Minibinder variants against a thioesterase

The target is a thioesterase with the sequence: MKTFEYSPEVRWSDQDMLGHVNNARLITLIEEGRIRWMHEIKAGHITGGGLLVAHQSIDYLVPVMYGPTLTMSVSVTKLGNSSFTINTRGDQDGRQVFDHSVVLVHIDRDSAKPTPLTPQLRAVFEEYLPEAD

The starting binder has the sequence: SNDPNDGVIDLAKLMEVAKKALDDLQADFYAGKAPANGGSADTPLKHNNLDYVVRIAVKDLPDGKVLLTVIIFFADGSPKDPLIRLRKILPKDN

Folding the sequences together gives this model.
């Protein structure tokens, strides 16, 4: 199984008064990491309106700090005909700080109806799935 | 309806609501105003002519921690199948 790793630049202004990265800013950083991953796998063309968010969850496990490197690891946890689930795990100082999941549906931009993933795109997403065994 | 958004799920809006509910729950928890351990509270939410429930919940964890949960689910659906789930682990003492 492949993962995509991305270490975003965390800004001083991303902090709250306690020195923790703001929860809302963290979602934005996760989205940026997902977009970079999509471009890396040559799927950037569907990020501009070809995806509908059907479900989103996040567990804030440990406060995210400004200073230490935040590493995000992107993988695919489910793959359907037109839908896929992307997990983003966040780590700082060797410790998981968050776990994020989003379900995305590939849609035809004109009709807004679900449309199958192409064989090429499906094959790439399958590289990021956990092993079945 | 002539509203093009009528019946459309706006997950960005639901996430906004959920994040505010989580922030409010955290503040209420430390002010002693949140539901007690194992308790929850439901608030209706209507958006784009769709009906949802926003549920907040509080659960004690080991080692002086607390789990704060916010979910949003369809009002005619199940809390076991939410559209949004936010959970946050915090110390019980601020």
């Amino acid at each position: 199984m492949k993962t995509f790793e991305y270490s975003p630049e965390v800004r001083w202004s991303d902090q709250d008064m306690l020195g923790h990265v703001n929860n809302a800013r963290l979602i934005t950083l996760i989205e940026e990491g997902r977009i970079r991953w999509m471009h890396e796998i040559k799927a950037g063309h569907i990020t501009g309106g070809g995806l509908l968010v059907a479900h989103q969850s996040i567990d804030y496990l440990v406060p995210v700090m400004y200073g230490p490197t935040l590493t995000m690891s992107v993988s695919v946890t489910k793959l359907g005909n037109s839908s896929f689930t992307i997990n983003t795990r966040g780590d700082q100082d060797g410790r998981q700080v968050f776990d994020h999941s989003v379900v995305l549906v590939h849609i035809d931009r004109d009709s807004a109806k679900p449309t199958p993933l192409t064989p090429q795109l499906r094959a790439v997403f399958e590289e990021y799935l956990p092993e079945a065994d | 309806s002539n509203d093009p958004n009528d019946g459309v799920i706006d997950l960005a809006k639901l996430m906004e609501v959920a994040k505010k509910a989580l922030d409010d729950l955290q503040a209420d928890f430390y002010a002693g105003k949140a539901p007690a351990n194992g308790g929850s509270a439901d608030t209706p939410l209507k958006h784009n002519n769709l009906d949802y429930v926003v549920r907040i919940a509080v659960k004690d964890l080991p080692d002086g921690k607390v789990l704060l949960t916010v979910i949003i689910f369809f009002a005619d659906g199940s809390p076991k199948d939410p559209l949004i789930r936010l959970r946050k682990i915090l110390p019980k003492d601020n």

All structures and binding outcomes here come from prediction, and none has been measured.

The first variant makes the change M15Y in helix 1 of the starting binder, which serves as the baseline. M15 rests against target Q56. The prediction places M15Y far below the baseline. No reliable bound structure emerges, so the cause is uncertain, but a rigid aromatic ring may not fit where methionine does.

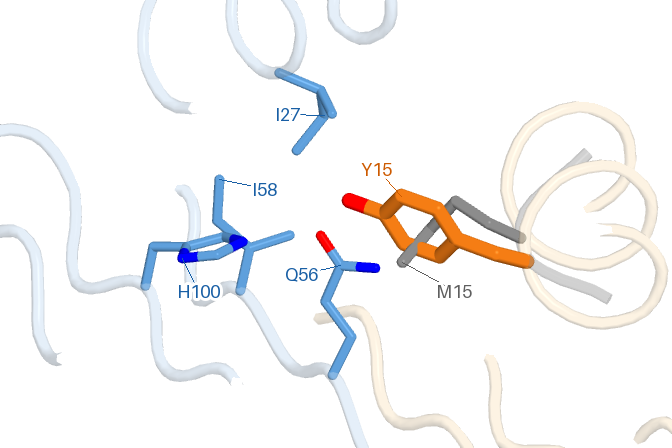
M15Y, with the old side chain in gray, the new one in orange, and target I27, Q56, I58 and H100 in blue. Here and below, any dashes link polar atoms that lie close in one sampled model; some don't hold up in repeat predictions, and the text doesn't count them.

M15S replaces the same methionine, beside target Q56, with a small polar residue. It is likely to be very detrimental to binding. S15 hydrogen bonds to Q56, while binder K19 and R85 gain contacts with target I27 and S57 respectively. These apparently cannot make up for the loss of a long nonpolar side chain.

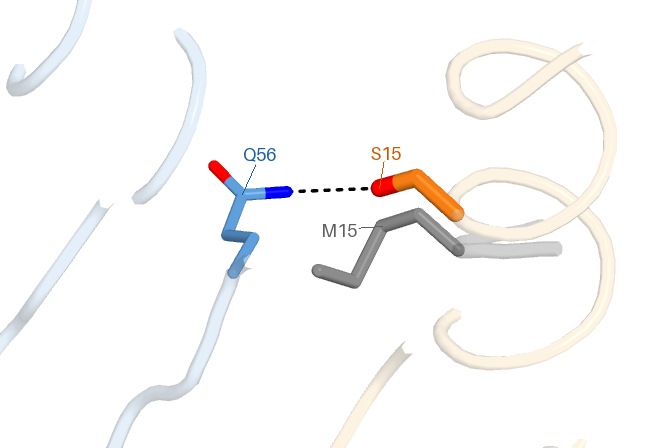
M15S beside target Q56.

R87H is in binder strand 4, where R87 pairs its backbone with target I58 and Y60 and lies against target D59, forming a salt bridge. With this change, the binder is predicted to bind much more loosely. The complex cannot be modelled with confidence. Histidine is shorter and mostly uncharged, so it probably cannot keep the salt bridge.

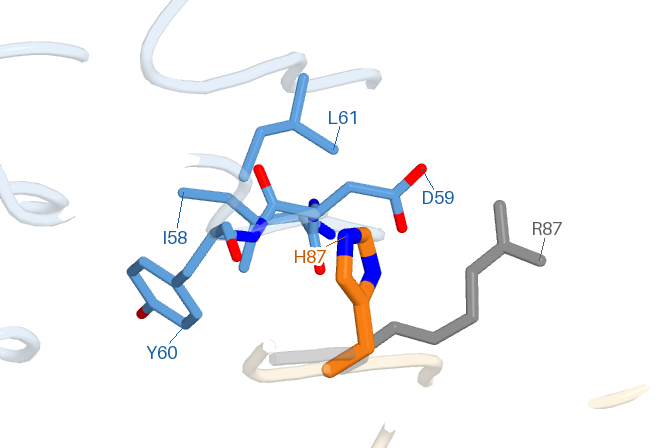
R87H laid onto the baseline pose, with target I58, D59, Y60 and L61.

K88Q changes the next residue of strand 4, a lysine that leans on target Y60. If it were made, binding would probably be about the same. Q88 keeps the Y60 contact and adds a hydrogen bond to target N23, which suggests that the positive charge is dispensable. The baseline retains K88.

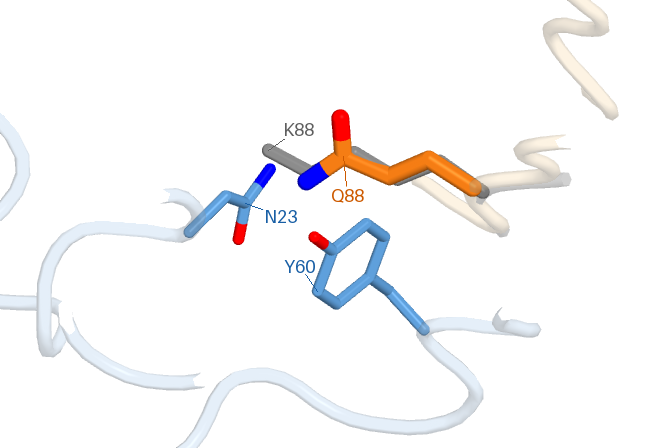
K88Q with target N23 and Y60.

I84M alters a strand 4 residue that only grazes target H55 and Q56. Modelling ranks it below the baseline. M84 has just a faint contact with Q56. The contacts say little about why, though a branched side chain may hold this part of the strand steadier than a flexible one.

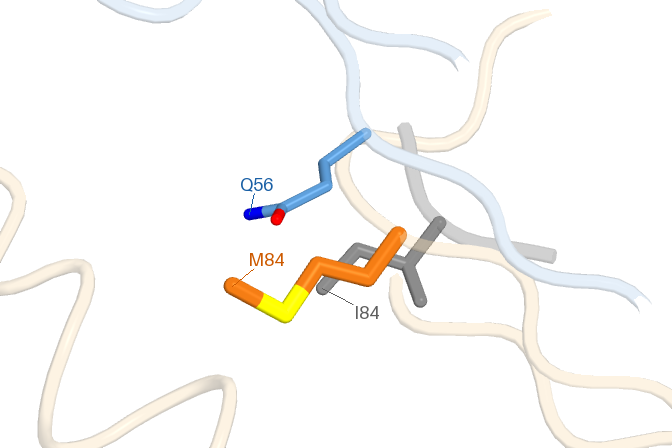
I84M beside target Q56.

I84L swaps that isoleucine, at the fringe of target H55 and Q56, for its isomer. It is expected to be roughly neutral for binding. L84 sits more firmly against Q56, and binder D23 gains a hydrogen bond to target N23. Either branched hydrophobic residue seems to serve, and I84 stays.

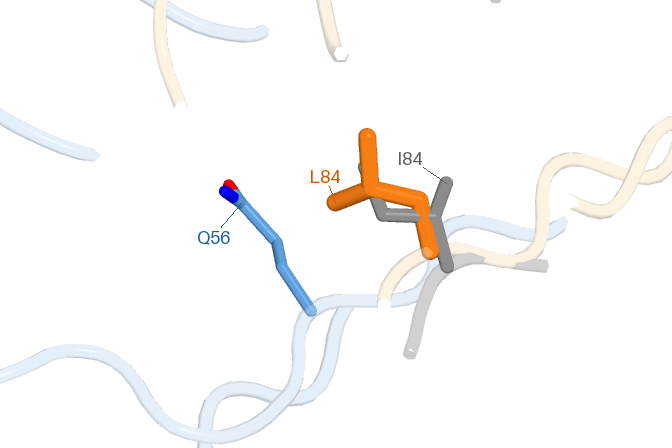
I84L beside target Q56.

R87V puts a short hydrophobic residue in place of the arginine that pairs with target D59. The resulting binder is predicted to hold the target far more weakly. It has no dependable modelled pose. Valine generally suits strands, so the likelier problem is that it offers D59 neither a charge nor a side-chain hydrogen bond.

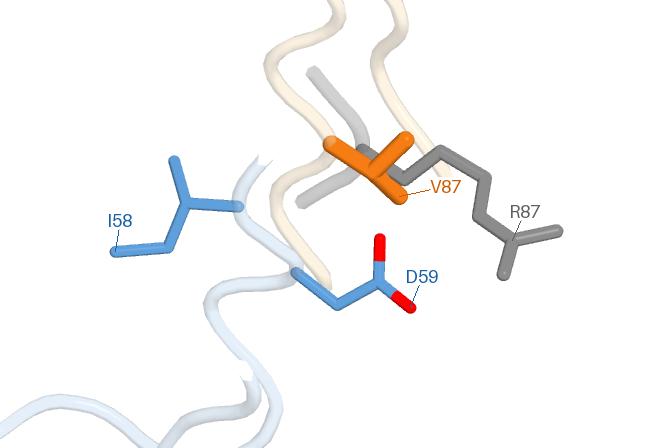
R87V with target I58 and D59.

R85T changes another strand 4 arginine, whose backbone hydrogen bonds to the backbone of target Q56 and I58. Binding would probably be severely compromised. Yet T85 keeps those bonds and touches target S57, while binder M15 reaches target I27 and binder D23 bonds to target N23. The contacts do not explain the loss.

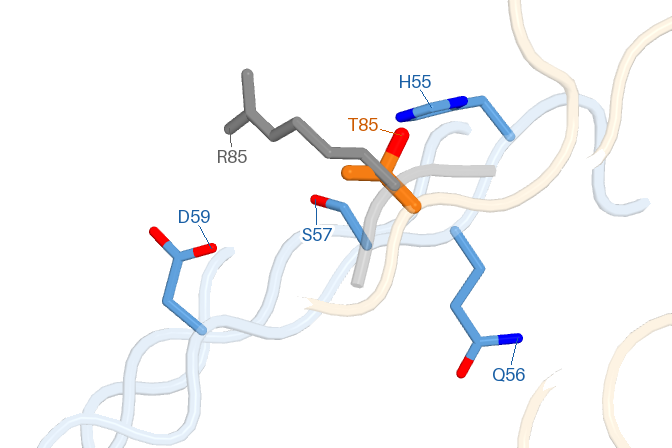
R85T with target H55, Q56, S57 and D59.

L22V shortens a helix 1 residue that lies against target Y60. The computed ranking puts it below the baseline. V22 has no consistent contact with the target, although binder L86 now touches Y60. Valine is probably too short to reach the ring, and it is also less suited to a helix.

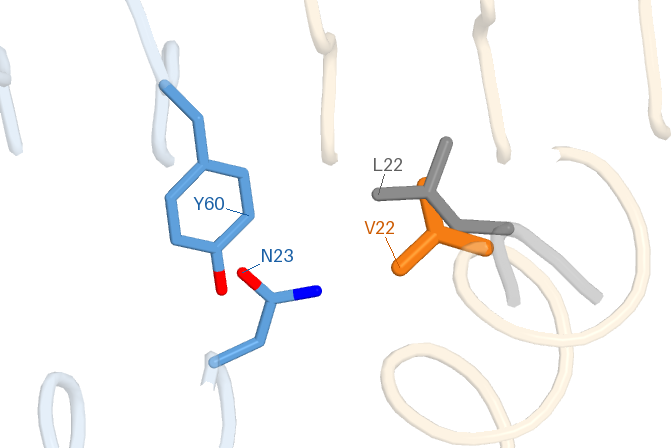
L22V with target N23 and Y60.

R85Y introduces an aromatic ring where the binder's backbone pairs with target Q56 and I58. It is likely to do great harm to binding. The prediction does not settle on a trustworthy complex, so there are no new contacts to interpret. Arginine's charge or flexibility may matter here.

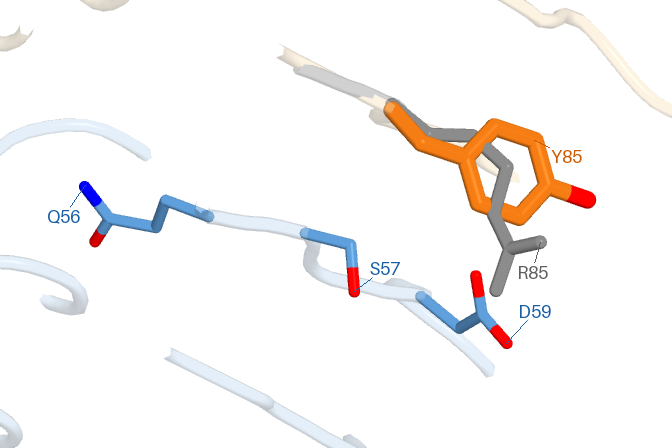
R85Y laid onto the baseline pose, with target Q56, S57 and D59.

I84E places an acid at the position that brushes target H55 and Q56. This variant is expected to bind far more loosely than the baseline. Its placement on the target is uncertain. One possibility is that the side chain is partly buried, where a charge would be costly.

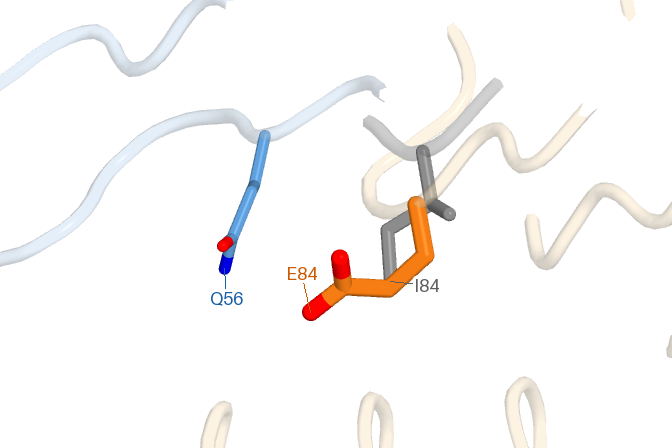
I84E beside target Q56.

R85E reverses the charge of the residue paired with target Q56 and I58. If it were made, binding would probably suffer greatly. The backbone bonds survive, E85 touches target S57, and binder D23 and K88 both hydrogen bond to target N23. Nothing in these contacts accounts for the drop, but a longer-range preference for positive charge near target D59 would fit threonine, tyrosine and glutamate alike.

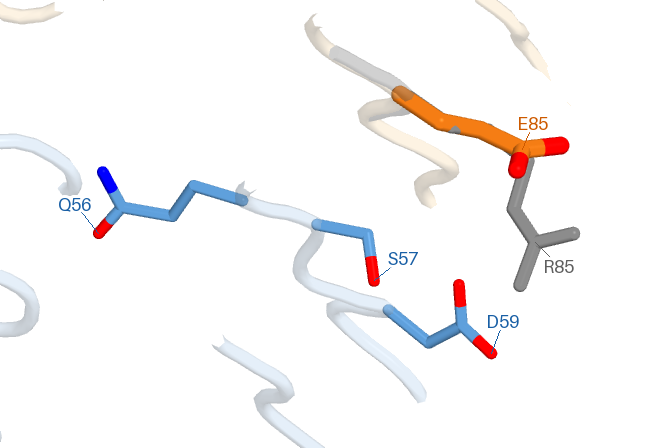
R85E with target Q56, S57 and D59.

L11M is in helix 1, where L11 touches target V53. The prediction places it above the baseline. M11 keeps V53 and also reaches target H55, so its longer, flexible side chain probably covers more of the target strand. L11M is carried forward as the new baseline.

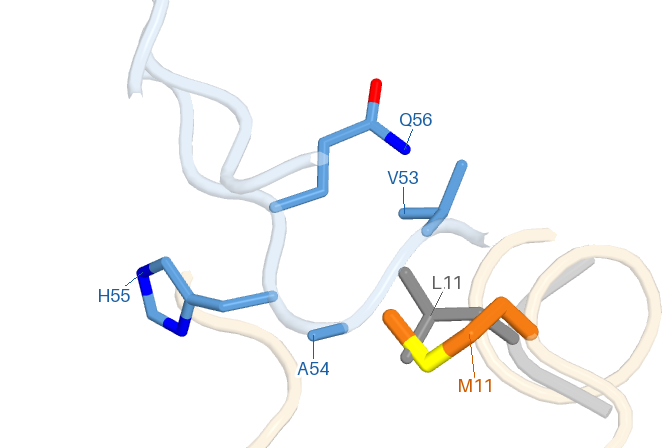
L11M with target V53, A54, H55 and Q56.

L22F, made on the L11M baseline, enlarges the leucine that meets target Y60. It is likely to make little difference to binding. F22 lies against target N23 instead. Binder K19 gains contact with target I27, binder Q26 bonds to N23, and binder Y30 meets target L18, while binder R87 loses its packing against target D59. Gains and losses appear to cancel, and L22 stays.

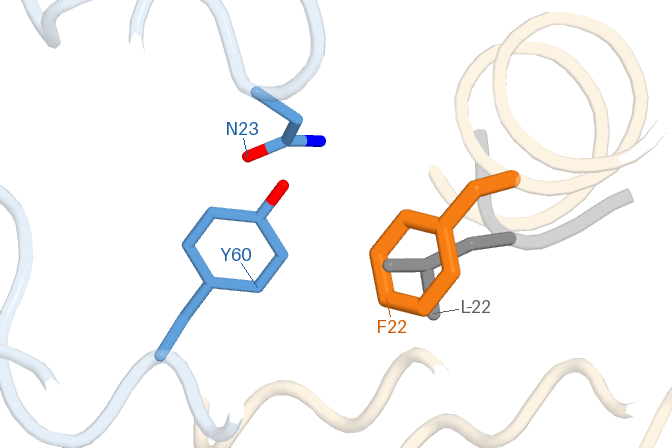
L22F with target N23 and Y60.

M15H puts a polar ring in place of the methionine next to target Q56. With it, the binder is predicted to bind much less tightly. H15 contacts target I27 instead of Q56. Taken with tyrosine and serine, this suggests that the site needs a side chain that is long, pliable and nonpolar.

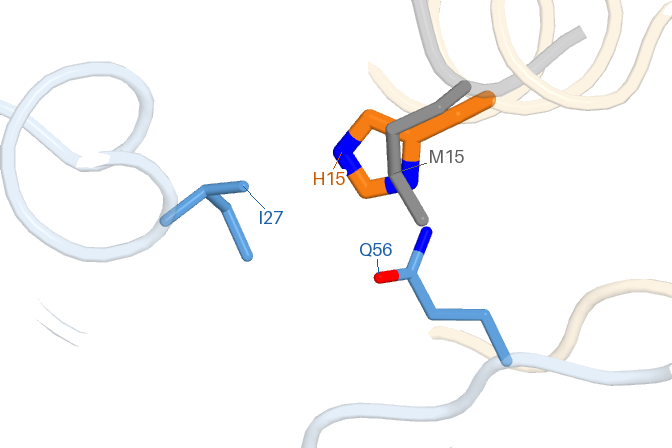
M15H with target I27 and Q56.

I84H brings the same ring to the strand 4 position that lightly touches target H55 and Q56. Binding would probably be badly impaired. H84 only skims Q56, and binder R85 gains contact with target S57. Such sensitivity with so little target contact hints that a branched hydrophobic residue at 84 supports the binder's own structure.

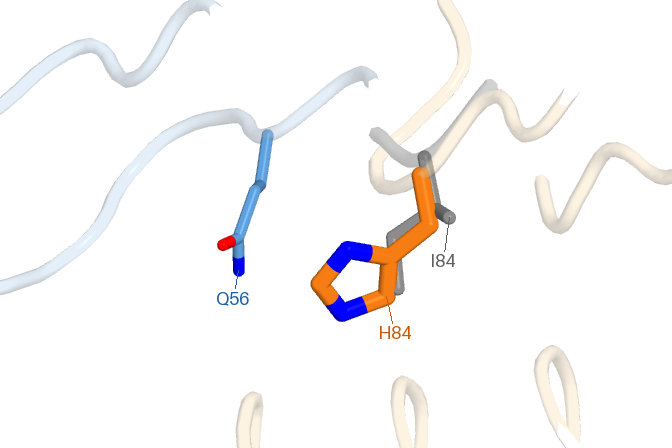
I84H beside target Q56.

L86V shortens a strand 4 residue in marginal contact with target I58. Modelling puts it about level with the baseline. V86 fits more closely against I58, but with no evident benefit, so either aliphatic residue seems adequate. The baseline keeps L86.

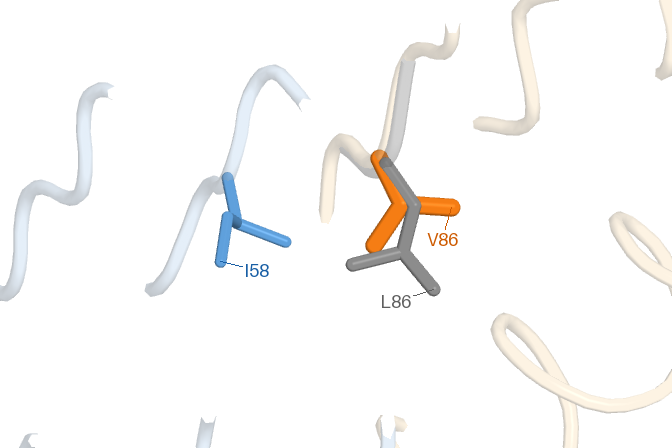
L86V beside target I58.

R87N exchanges the arginine that forms the salt bridge with target D59 for a neutral amide. It is likely to be detrimental to binding. N87 preserves the backbone pairing with target I58 and Y60, and both touches and hydrogen bonds to D59. That bond may partly replace the salt bridge, which would explain a milder loss than with histidine or valine.

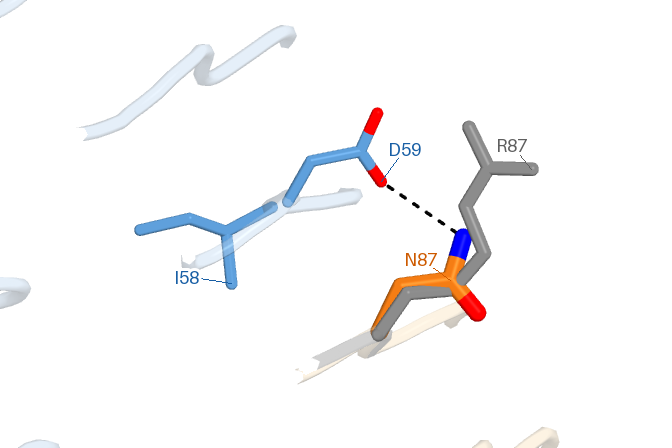
R87N with target I58 and D59.

K19L replaces a helix 1 lysine that rests on target A24 with a hydrophobic residue. With this change, the binder is predicted to bind much more tightly. L19 contacts target N23, A24 and I27. Leucine probably covers this largely nonpolar patch of target helix without the cost of bringing a charge into it. The change is kept.

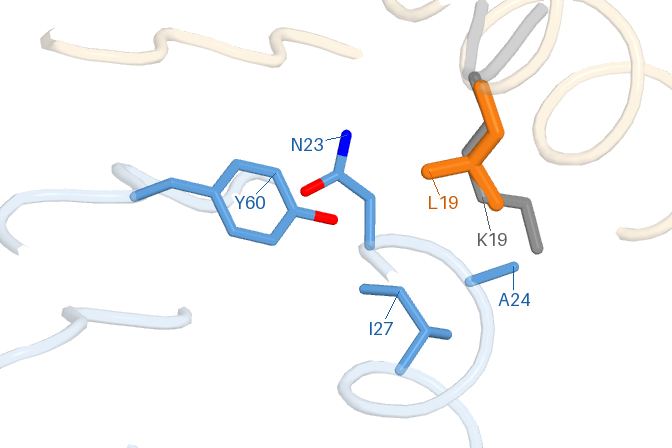
K19L with target N23, A24, I27 and Y60.

The best design overall is L11M/K19L, which has a confidently modelled interface and is predicted to bind far better than the start. Its sequence is: SNDPNDGVIDMAKLMEVALKALDDLQADFYAGKAPANGGSADTPLKHNNLDYVVRIAVKDLPDGKVLLTVIIFFADGSPKDPLIRLRKILPKDN

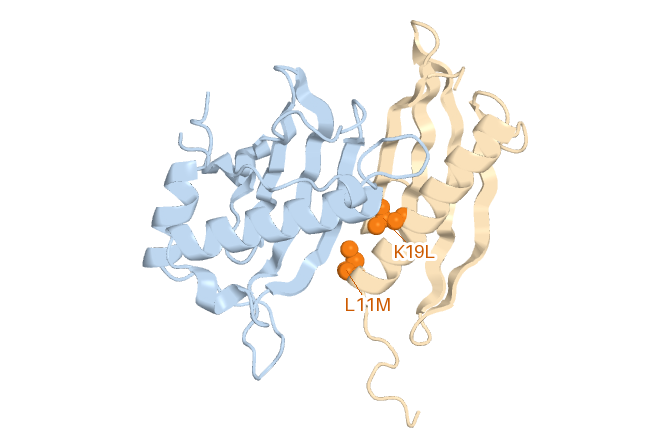
The whole L11M/K19L complex, with the target in pale blue, the binder in pale orange and the changed side chains as orange spheres.

For this target, the predictions favor a binder that lays a strand along the target's strand and covers the adjoining surface with a helix. The backbones of binder L83, R85, R87 and I89 pair with target Q56, I58 and Y60, and binder P82 adds a backbone hydrogen bond to target H55. Side chains matter even when that pairing holds. Arginine is favored at 87, where it forms the salt bridge with target D59, and at 85, for less evident reasons. Position 84 does best with isoleucine or leucine, while 86 accepts leucine or valine and 88 accepts lysine or glutamine.

On the binder helix, the predictions favor nonpolar side chains with enough reach: methionine at 11 against target V53 and H55, methionine at 15 against target Q56, leucine at 19 over target N23, A24 and I27, and leucine at 22 against target Y60, with phenylalanine tolerated there. They argue against replacing either arginine, putting a ring or a small polar residue at 15, placing a polar, charged or unbranched residue at 84, or shortening 22. Extra contacts alone are a poor guide, since several variants gain hydrogen bonds to target N23 with no gain in predicted binding.